# Nanobody changes against a DUF1499 protein

The target is a bacterial DUF1499 domain-containing protein.

Target sequence: MPRTLKPCPSSPNCVSSLAEEDSQHRVPPLSWTGDLVQAKGRLRQAVLAAGYATFVVEEDTYWRVEFRSRLFRFVDDVEFLFDPQARRIHIRSASRVGHSDLGVNRKRVEKIRLLFP

Starting nanobody, numbered sequentially along the chain: QVQLQESGGGLVQAGGSLRLSCTVSGRTSDDFFLGWFRQAAGKGREFVAAMRWTDGTTYHTDSVKGRFTISKDSAKNTMYLQMNSLKPEDTAVYYCAHTEPGGTVSSPEEYDNWGQGTQVTVSS

This is the structural model for those sequences.
């Protein structure tokens, strides 16, 4: 079965590019040009530059990365779903615990976008 | 598909203890979360505790910290919830639930598979 990204829950500590009709949780997907293997390399570097990141799953069409705070008390999970046909990368960023993230998940996605030329 | 079976509920006096069990069967990935949720009459499902199966990391809501302990027996594919110092406010149907990693462990919307529930009643 192909991988997919689950919808965000009602809490504000989740954003997703698949939340098309949910402005509270919606972010734009990422896109790339050129070779997919090279684009994945650039994305990996952007992710590592965006914070304390650990790649937990790296499949052809799906990545899951854990972002930890400096005190590693908080974990946010970031998932990437690659769509080579559309040249889009769907992204979901969600806090593992709590209710409000004070915009951290949205800020993380936008930081990765800025770092991913 | 994942199947979950709770047991161990019942009637207990305030200050007493109960141990709930959740047995997992069916096809599971290597890395998943099991959670305990509870639903009191007229209320939604409330997060109680959860465990990441592979490394045993646990999570508890504040109101049960120090009173409830989550544990597992990997050989029996069973998660436990030891509930001590029970209060009437702990009265609810308790549910076991399963999800893949990637979301907020305290959100019932993140869980894909649910047990039937077991009633816990704490008398004053």
């Amino acid at each position: 079965m192909p991988r997919t990204l689950k919808p965000c829950p009602s809490s504000p500590n989740c954003v997703s590019s698949l939340a098309e009709e949910d402005s509270q949780h919606r972010v734009p997907p990422l896109s790339w040009t050129g070779d997919l293997v090279q684009a994945k390399g650039r994305l990996r570097q952007a992710v590592l530059a965006a914070g304390y990141a650990t790649f937990v799953v790296e499949e052809d069409t799906y990545w899951r990365v854990e972002f930890r705070s400096r005190l590693f008390r908080f974990v946010d999970d970031v998932e990437f779903l690659f769509d080579p046909q559309a040249r889009r990368i769907h992204i979901r960023s969600a806090s593992r615990v709590g209710h409000s993230d004070l915009g951290v998940n949205r800020k993380r996605v936008e930081k990765i976008r800025l770092l991913f030329p | 598909q994942v199947q979950l079976q709770e047991s161990g509920g019942g009637l207990v006096q305030a200050g007493g203890s109960l141990r709930l069990s959740c047995t997992v069967s069916g096809r599971t990935s290597d890395d998943f979360f099991l959670g305990w949720f509870r639903q009191a009459a007229g209320k939604g499902r409330e997060f109680v505790a959860a465990m990441r199966w592979t490394d045993g990391t646990t999570y508890h809501t504040d109101s049960v910290k120090g009173r409830f302990t989550i544990s597992k027996d990997s050989a029996k594919n069973t998660m436990y919830l030891q509930m001590n110092s029970l209060k009437p406010e702990d009265t609810a149907v308790y549910y076991c639930a399963h999800t893949e990693p990637g979301g907020t462990v305290s959100s019932p919307e993140e869980y894909d598979n649910w047990g039937q529930g077991t009633q816990v009643t704490v008398s004053s």

All structures and binding effects here are computed estimates that only experiments could confirm.

## Round 1

Q: What do T99I and S107N, both in CDR3, do to the starting design?

A: Predicted affinity increases, and this variant becomes the working design. Ser107 rests against target Pro9, whereas Asn107 hydrogen-bonds to target Ser11. Ile99 gives up threonine's hydrogen bond to target Lys6, and binder Tyr59 gains one to target Arg96. The new bonds may outweigh the loss, though neither change is tested alone.

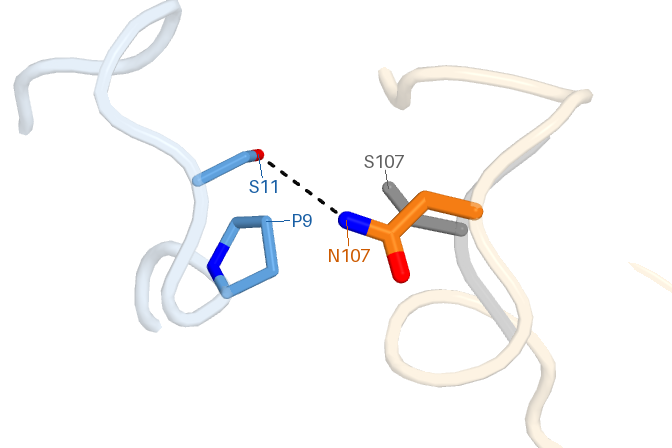
S107N near target Pro9 and Ser11, with the old side chain gray, the new one orange and target residues blue. Throughout, dashed lines are the polar contacts of just the one model drawn; the text goes by what most predictions agree on, which may be fewer bonds.

## Round 2

Q: How does G103I in CDR3 fare?

A: It ranks far worse and is dropped. Gly103 only grazes target Asp77, Arg92, Ser95 and Arg96, yet with isoleucine the complex cannot be modelled reliably. The branched side chain may not fit.

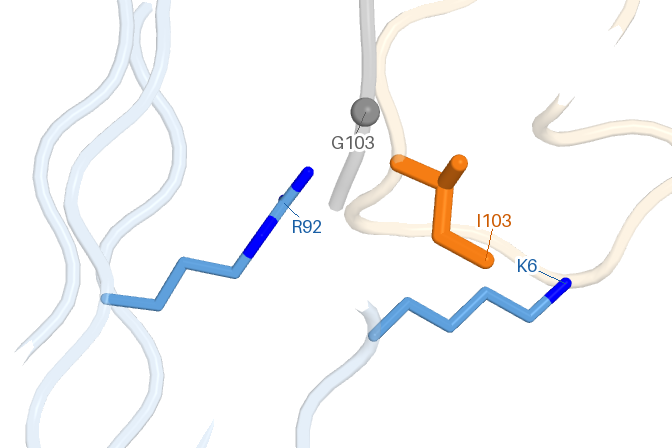
G103I with target Lys6 and Arg92.

## Round 3

Q: What about G103A at the same position?

A: Computed binding again goes down sharply, with no dependable placement of the nanobody, so Gly103 stays. Since even a methyl group is costly, the loop probably needs glycine's tiny size or backbone freedom.

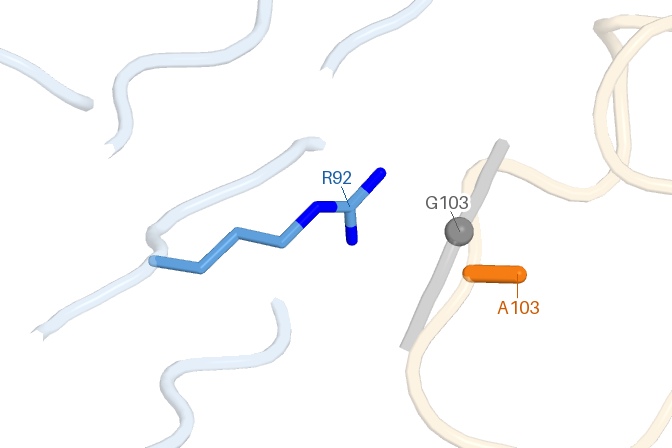
G103A with target Arg92.

## Round 4

Q: What follows from D30S in CDR1 with R52D in CDR2?

A: Predicted binding is stronger, and both changes join the working design. Arg52 forms a salt bridge with target Glu66 but also lies near the target's positive Arg64, Arg68 and Arg96. Asp52 has no lasting contact, nor does either residue at position 30. Relief of charge repulsion is a plausible explanation, though R52D is not isolated.

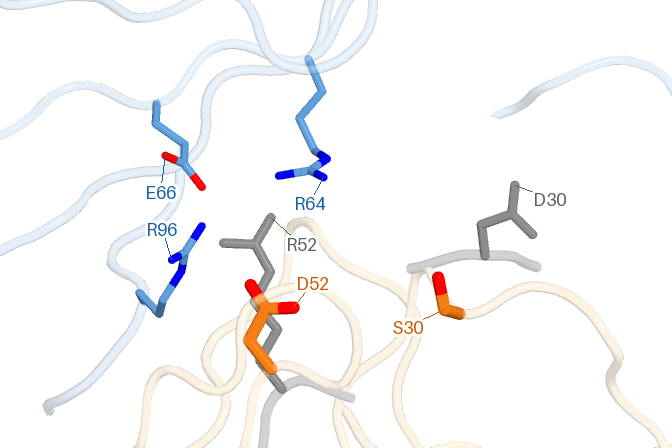
R52D and D30S, with target Arg64, Glu66 and Arg96.

## Round 5

Q: How do F33K in CDR1 and E110Q in CDR3 compare with the working design?

A: The pair is strongly disfavored by the calculation and discarded. Like Phe33, Lys33 lies against target Arg96, but it brings a repelling charge. Gln110 keeps contact with target Lys6 and Pro9 and adds a hydrogen bond to the Pro7 backbone, but the salt bridge to target Arg92 becomes a neutral hydrogen bond. Both changes make the binder more positive beside arginines, which may explain the loss.

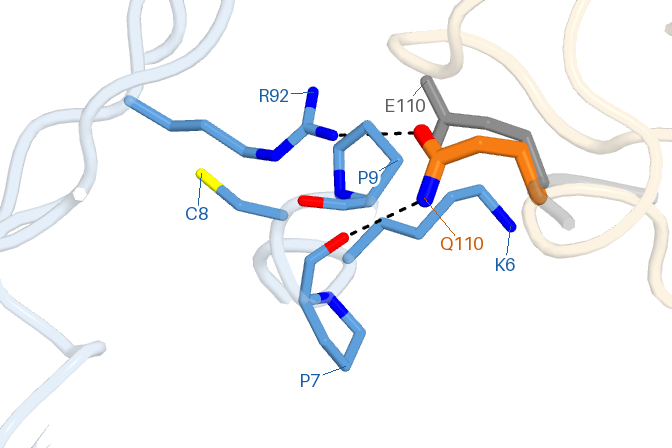
E110Q with target Lys6, Pro7, Pro9 and Arg92.

## Round 6

Q: What happens with G103V and V105R in CDR3?

A: Predicted affinity decreases steeply, and neither is kept. Val105 nestles against target Arg96, their backbones hydrogen-bonded, while the variant has no trustworthy bound structure. Arginine could repel Arg96, but losing Gly103 may be damaging enough.

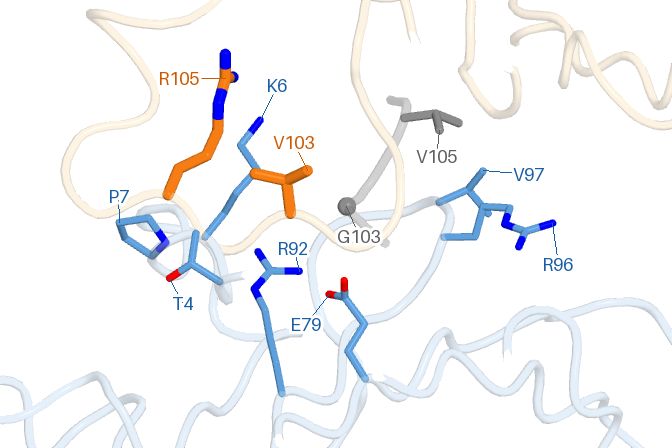
V105R and G103V overlaid on the earlier design's pose, with target Arg92, Arg96 and Val97.

## Round 7

Q: What is the effect of D31N in CDR1 with Y59L in CDR2?

A: Predicted binding is much weaker, so both are set aside. Asp31 forms a salt bridge with target Arg64, and Tyr59 lies against target Arg96 and Val97, hydrogen-bonding to the arginine. Asparagine lacks the charge and leucine the hydroxyl-bearing ring. Either loss could matter, as the new contacts cannot be modelled with confidence.

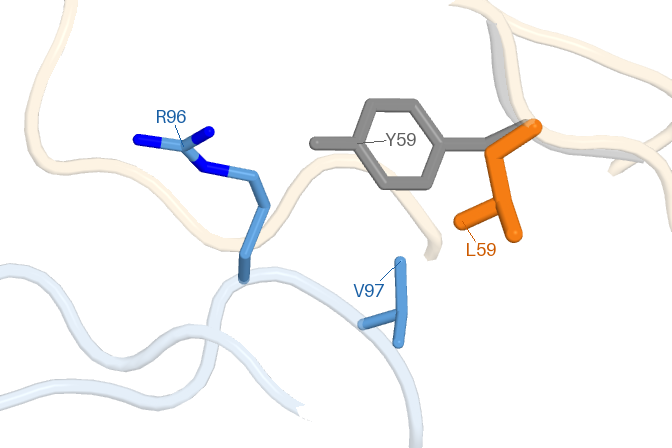
Y59L overlaid on the earlier design's pose, with target Arg96 and Val97.

## Round 8

Q: Where do D31E in CDR1 and S106G in CDR3 leave the design?

A: The variant ranks much worse and is not adopted. Its binding position is uncertain. Glutamate keeps Asp31's charge, but its extra length may suit target Arg64 poorly. Glycine may loosen the loop where Ser106 hydrogen-bonds to the backbone of target Gly98.

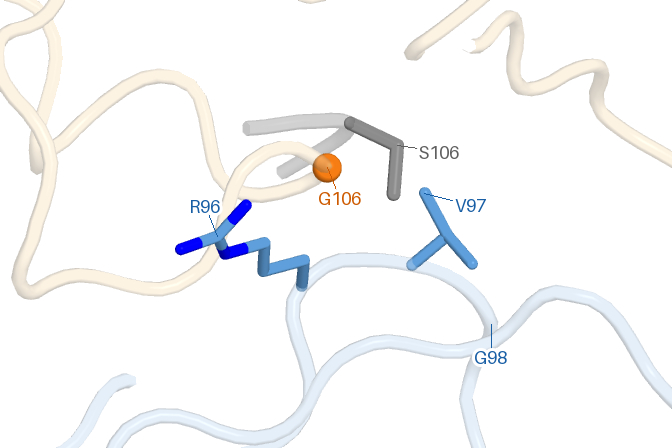
S106G with target Arg96, Val97 and Gly98.

## Round 9

Q: How does CDR3 respond to G102F with S106L?

A: Computed binding goes down a long way, and the working design stands. No reliable complex emerges. Gly102 hydrogen-bonds through its backbone to target Arg92, and Ser106 bonds to target Gly98. Bulky hydrophobic side chains could disturb either close approach.

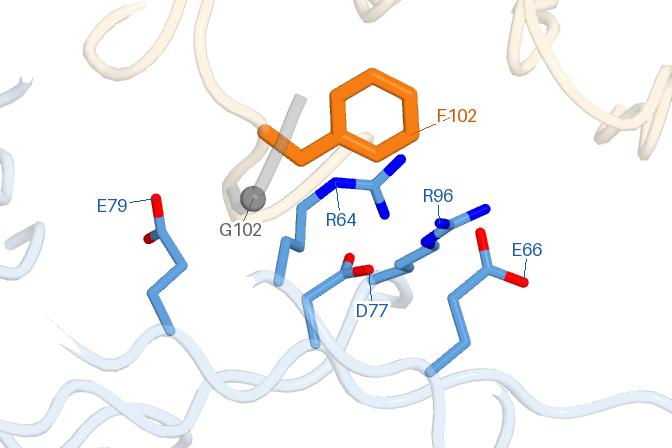
G102F with target Arg64, Glu66, Asp77, Glu79 and Arg96.

## Round 10

Q: What does G102E do alone?

A: The calculation heavily disfavors it, so Gly102 remains. Glutamate might seem a match for target Arg92, but it yields no convincing bound arrangement. The original bond uses the backbone, and there may be little room for a side chain.

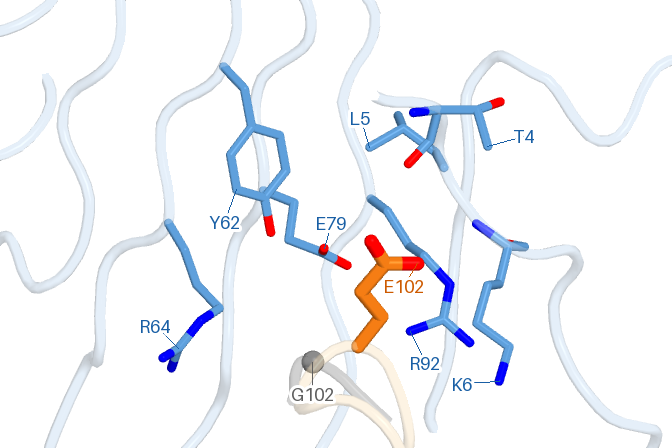
G102E overlaid on the earlier design's pose, with target Lys6, Arg64, Glu79 and Arg92.

## Round 11

Q: And G102V together with N107G in CDR3?

A: Predicted affinity decreases greatly, and the pair is dropped. The model cannot settle on how it binds. Valine may crowd Gly102's approach to target Arg92, while glycine removes the Asn107 side chain, a likely partner for target Ser11.

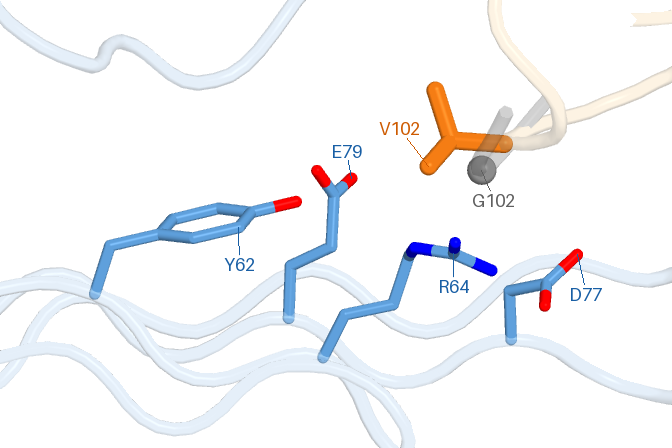
G102V with target Tyr62, Arg64, Asp77 and Glu79.

## Round 12

Q: What comes of Y59K in CDR2 with D112E in CDR3?

A: This combination ranks far worse and is not carried forward. Its placement on the target is unreliable. Lysine replaces Tyr59's ring with a positive charge, potentially beside target Arg96, and the longer glutamate may upset Asp112's salt bridge to target Lys6.

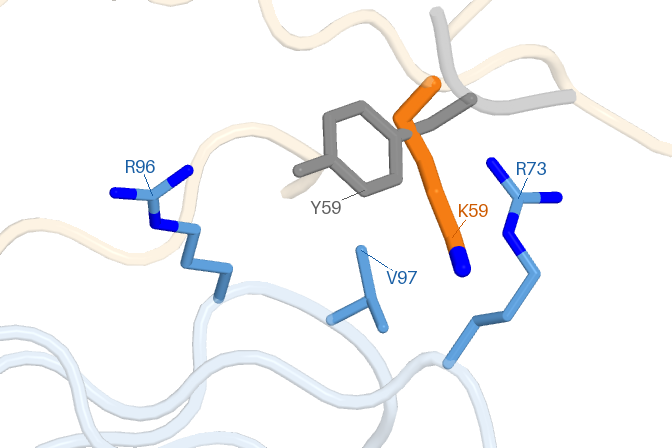
Y59K with target Arg73, Arg96 and Val97.

## Round 13

Q: How does T104I in CDR3 perform?

A: Computed binding goes up, and Ile104 enters the working design. Thr104 hydrogen-bonds to the backbone of target Ser95 and touches Arg96 and Val97. Isoleucine loses that bond but fits against target Pro9, Asn13, Ala94, Ser95 and Val97. Binder Asn107 also gains contact with target Pro9, and binder Glu109 with target Ser10. Filling this partly nonpolar patch appears to be worth more than the hydrogen bond.

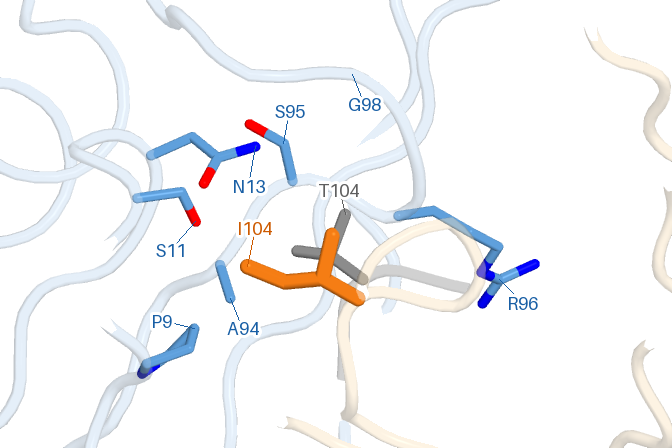
T104I with target Pro9, Asn13, Ala94 and Ser95.

## Round 14

Q: What does N107D in CDR3 do?

A: Predicted binding is weaker, so Asn107 stays. Aspartate still touches target Pro9 but loses the hydrogen bond to Ser11, and binder Glu109 no longer sits snugly against target Ser10. Asparagine's neutral amide, which can donate a hydrogen bond, seems to suit this loop better.

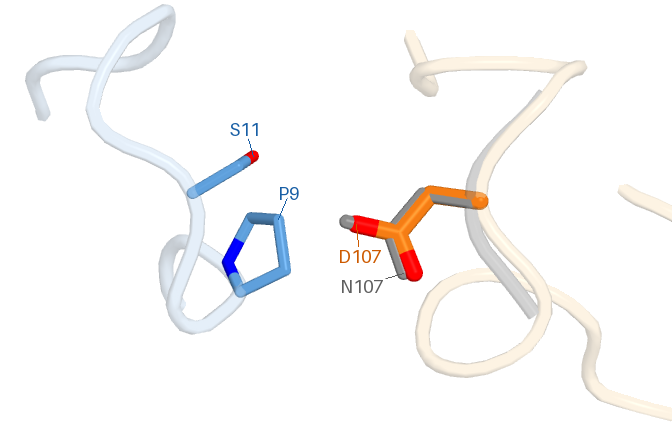
N107D with target Pro9 and Ser11.

## Round 15

Q: How do E109Y and D112R in CDR3 fare?

A: Both are discarded, as the pair is strongly disfavored by the calculation. Glu109 lies against target Pro9 and Ser10 and hydrogen-bonds to the serine, while Asp112 pairs with target Lys6. The variant's interface is unresolved, but tyrosine could disrupt those bonds and arginine could repel the lysine.

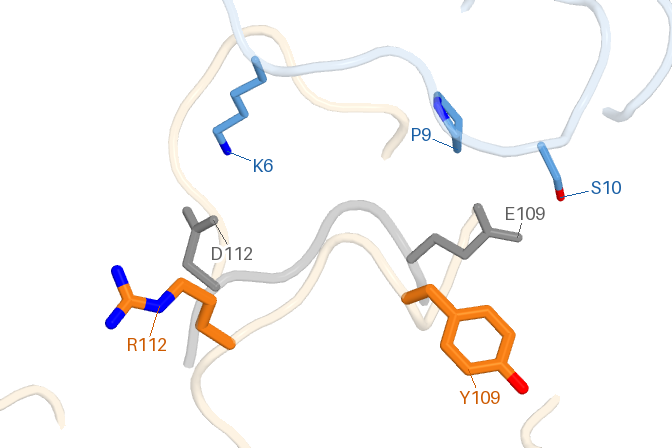
E109Y and D112R with target Lys6, Pro9 and Ser10.

## Round 16

Q: What is the result of Y59N alone in CDR2?

A: Predicted affinity decreases markedly, and Tyr59 is retained. Asn59 still touches target Val97 but loses both the hydrogen bond and the close fit with Arg96, and binder Glu109 eases away from target Ser10. New contacts appear, from binder Asp31 to target Arg3 and from binder Phe33 and Asp52 to target Arg64, without making up the difference. Tyrosine's reach and flat ring probably matter here.

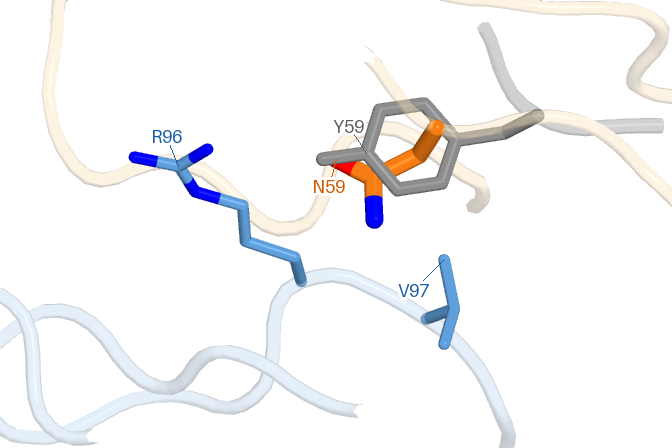
Y59N with target Arg96 and Val97.

## Round 17

Q: What happens when Y59V in CDR2 accompanies G103P in CDR3?

A: Computed binding goes down drastically, and neither is adopted. No credible bound structure is found. Valine lacks Tyr59's means of engaging target Arg96, and proline restricts the backbone where Gly103 leaves it free, so either could be responsible.

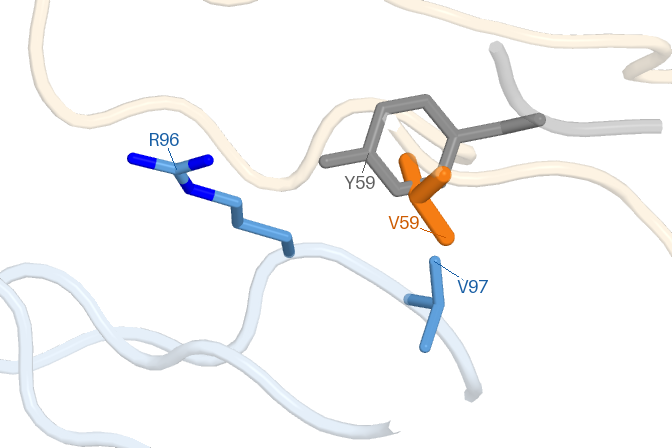
Y59V with target Arg96 and Val97.

## The final design

The best design is the one from round 13, carrying D30S, R52D, T99I, T104I and S107N. It ranks far better than the start, and its interface is predicted with confidence.

Final sequence: QVQLQESGGGLVQAGGSLRLSCTVSGRTSSDFFLGWFRQAAGKGREFVAAMDWTDGTTYHTDSVKGRFTISKDSAKNTMYLQMNSLKPEDTAVYYCAHIEPGGIVSNPEEYDNWGQGTQVTVSS

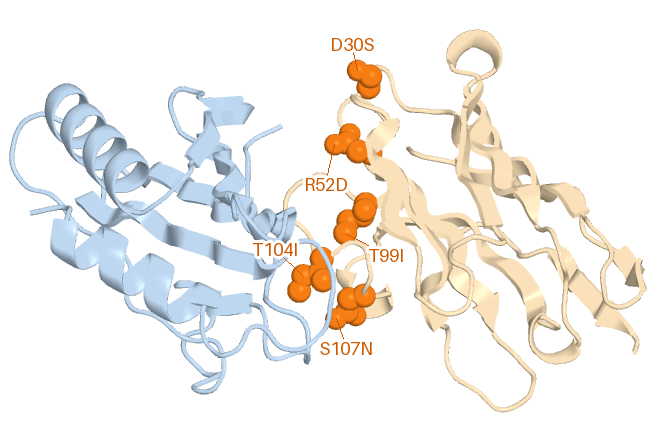
The final complex, with the target pale blue, the binder pale orange and the changed side chains as orange spheres.

## What this target wants

The predictions favor a CDR3 that lies closely against the target, with glycines at binder positions 102 and 103. They favor hydrophobic Ile104 against target Pro9, Ala94 and Val97, and neutral Asn107 beside target Ser11. In CDR2, Tyr59 supplies a ring and a hydrogen bond for target Arg96. Single changes support each of these preferences.

Other modelled contacts are tested only in pairs, so their individual value is less certain. Binder Asp31, Glu110 and Asp112 meet target Arg64, Arg92 and Lys6, respectively. Binder Phe33 and Val105 lie against target Arg96, while Ser106 and Glu109 hydrogen-bond to target Gly98 and Ser10.

The calculations argue against adding side chains at 102 or 103, replacing Tyr59 or putting aspartate at 107. More tentatively, they disfavor positive charge facing the target's arginines and Lys6, as at binder positions 33, 52 and 112.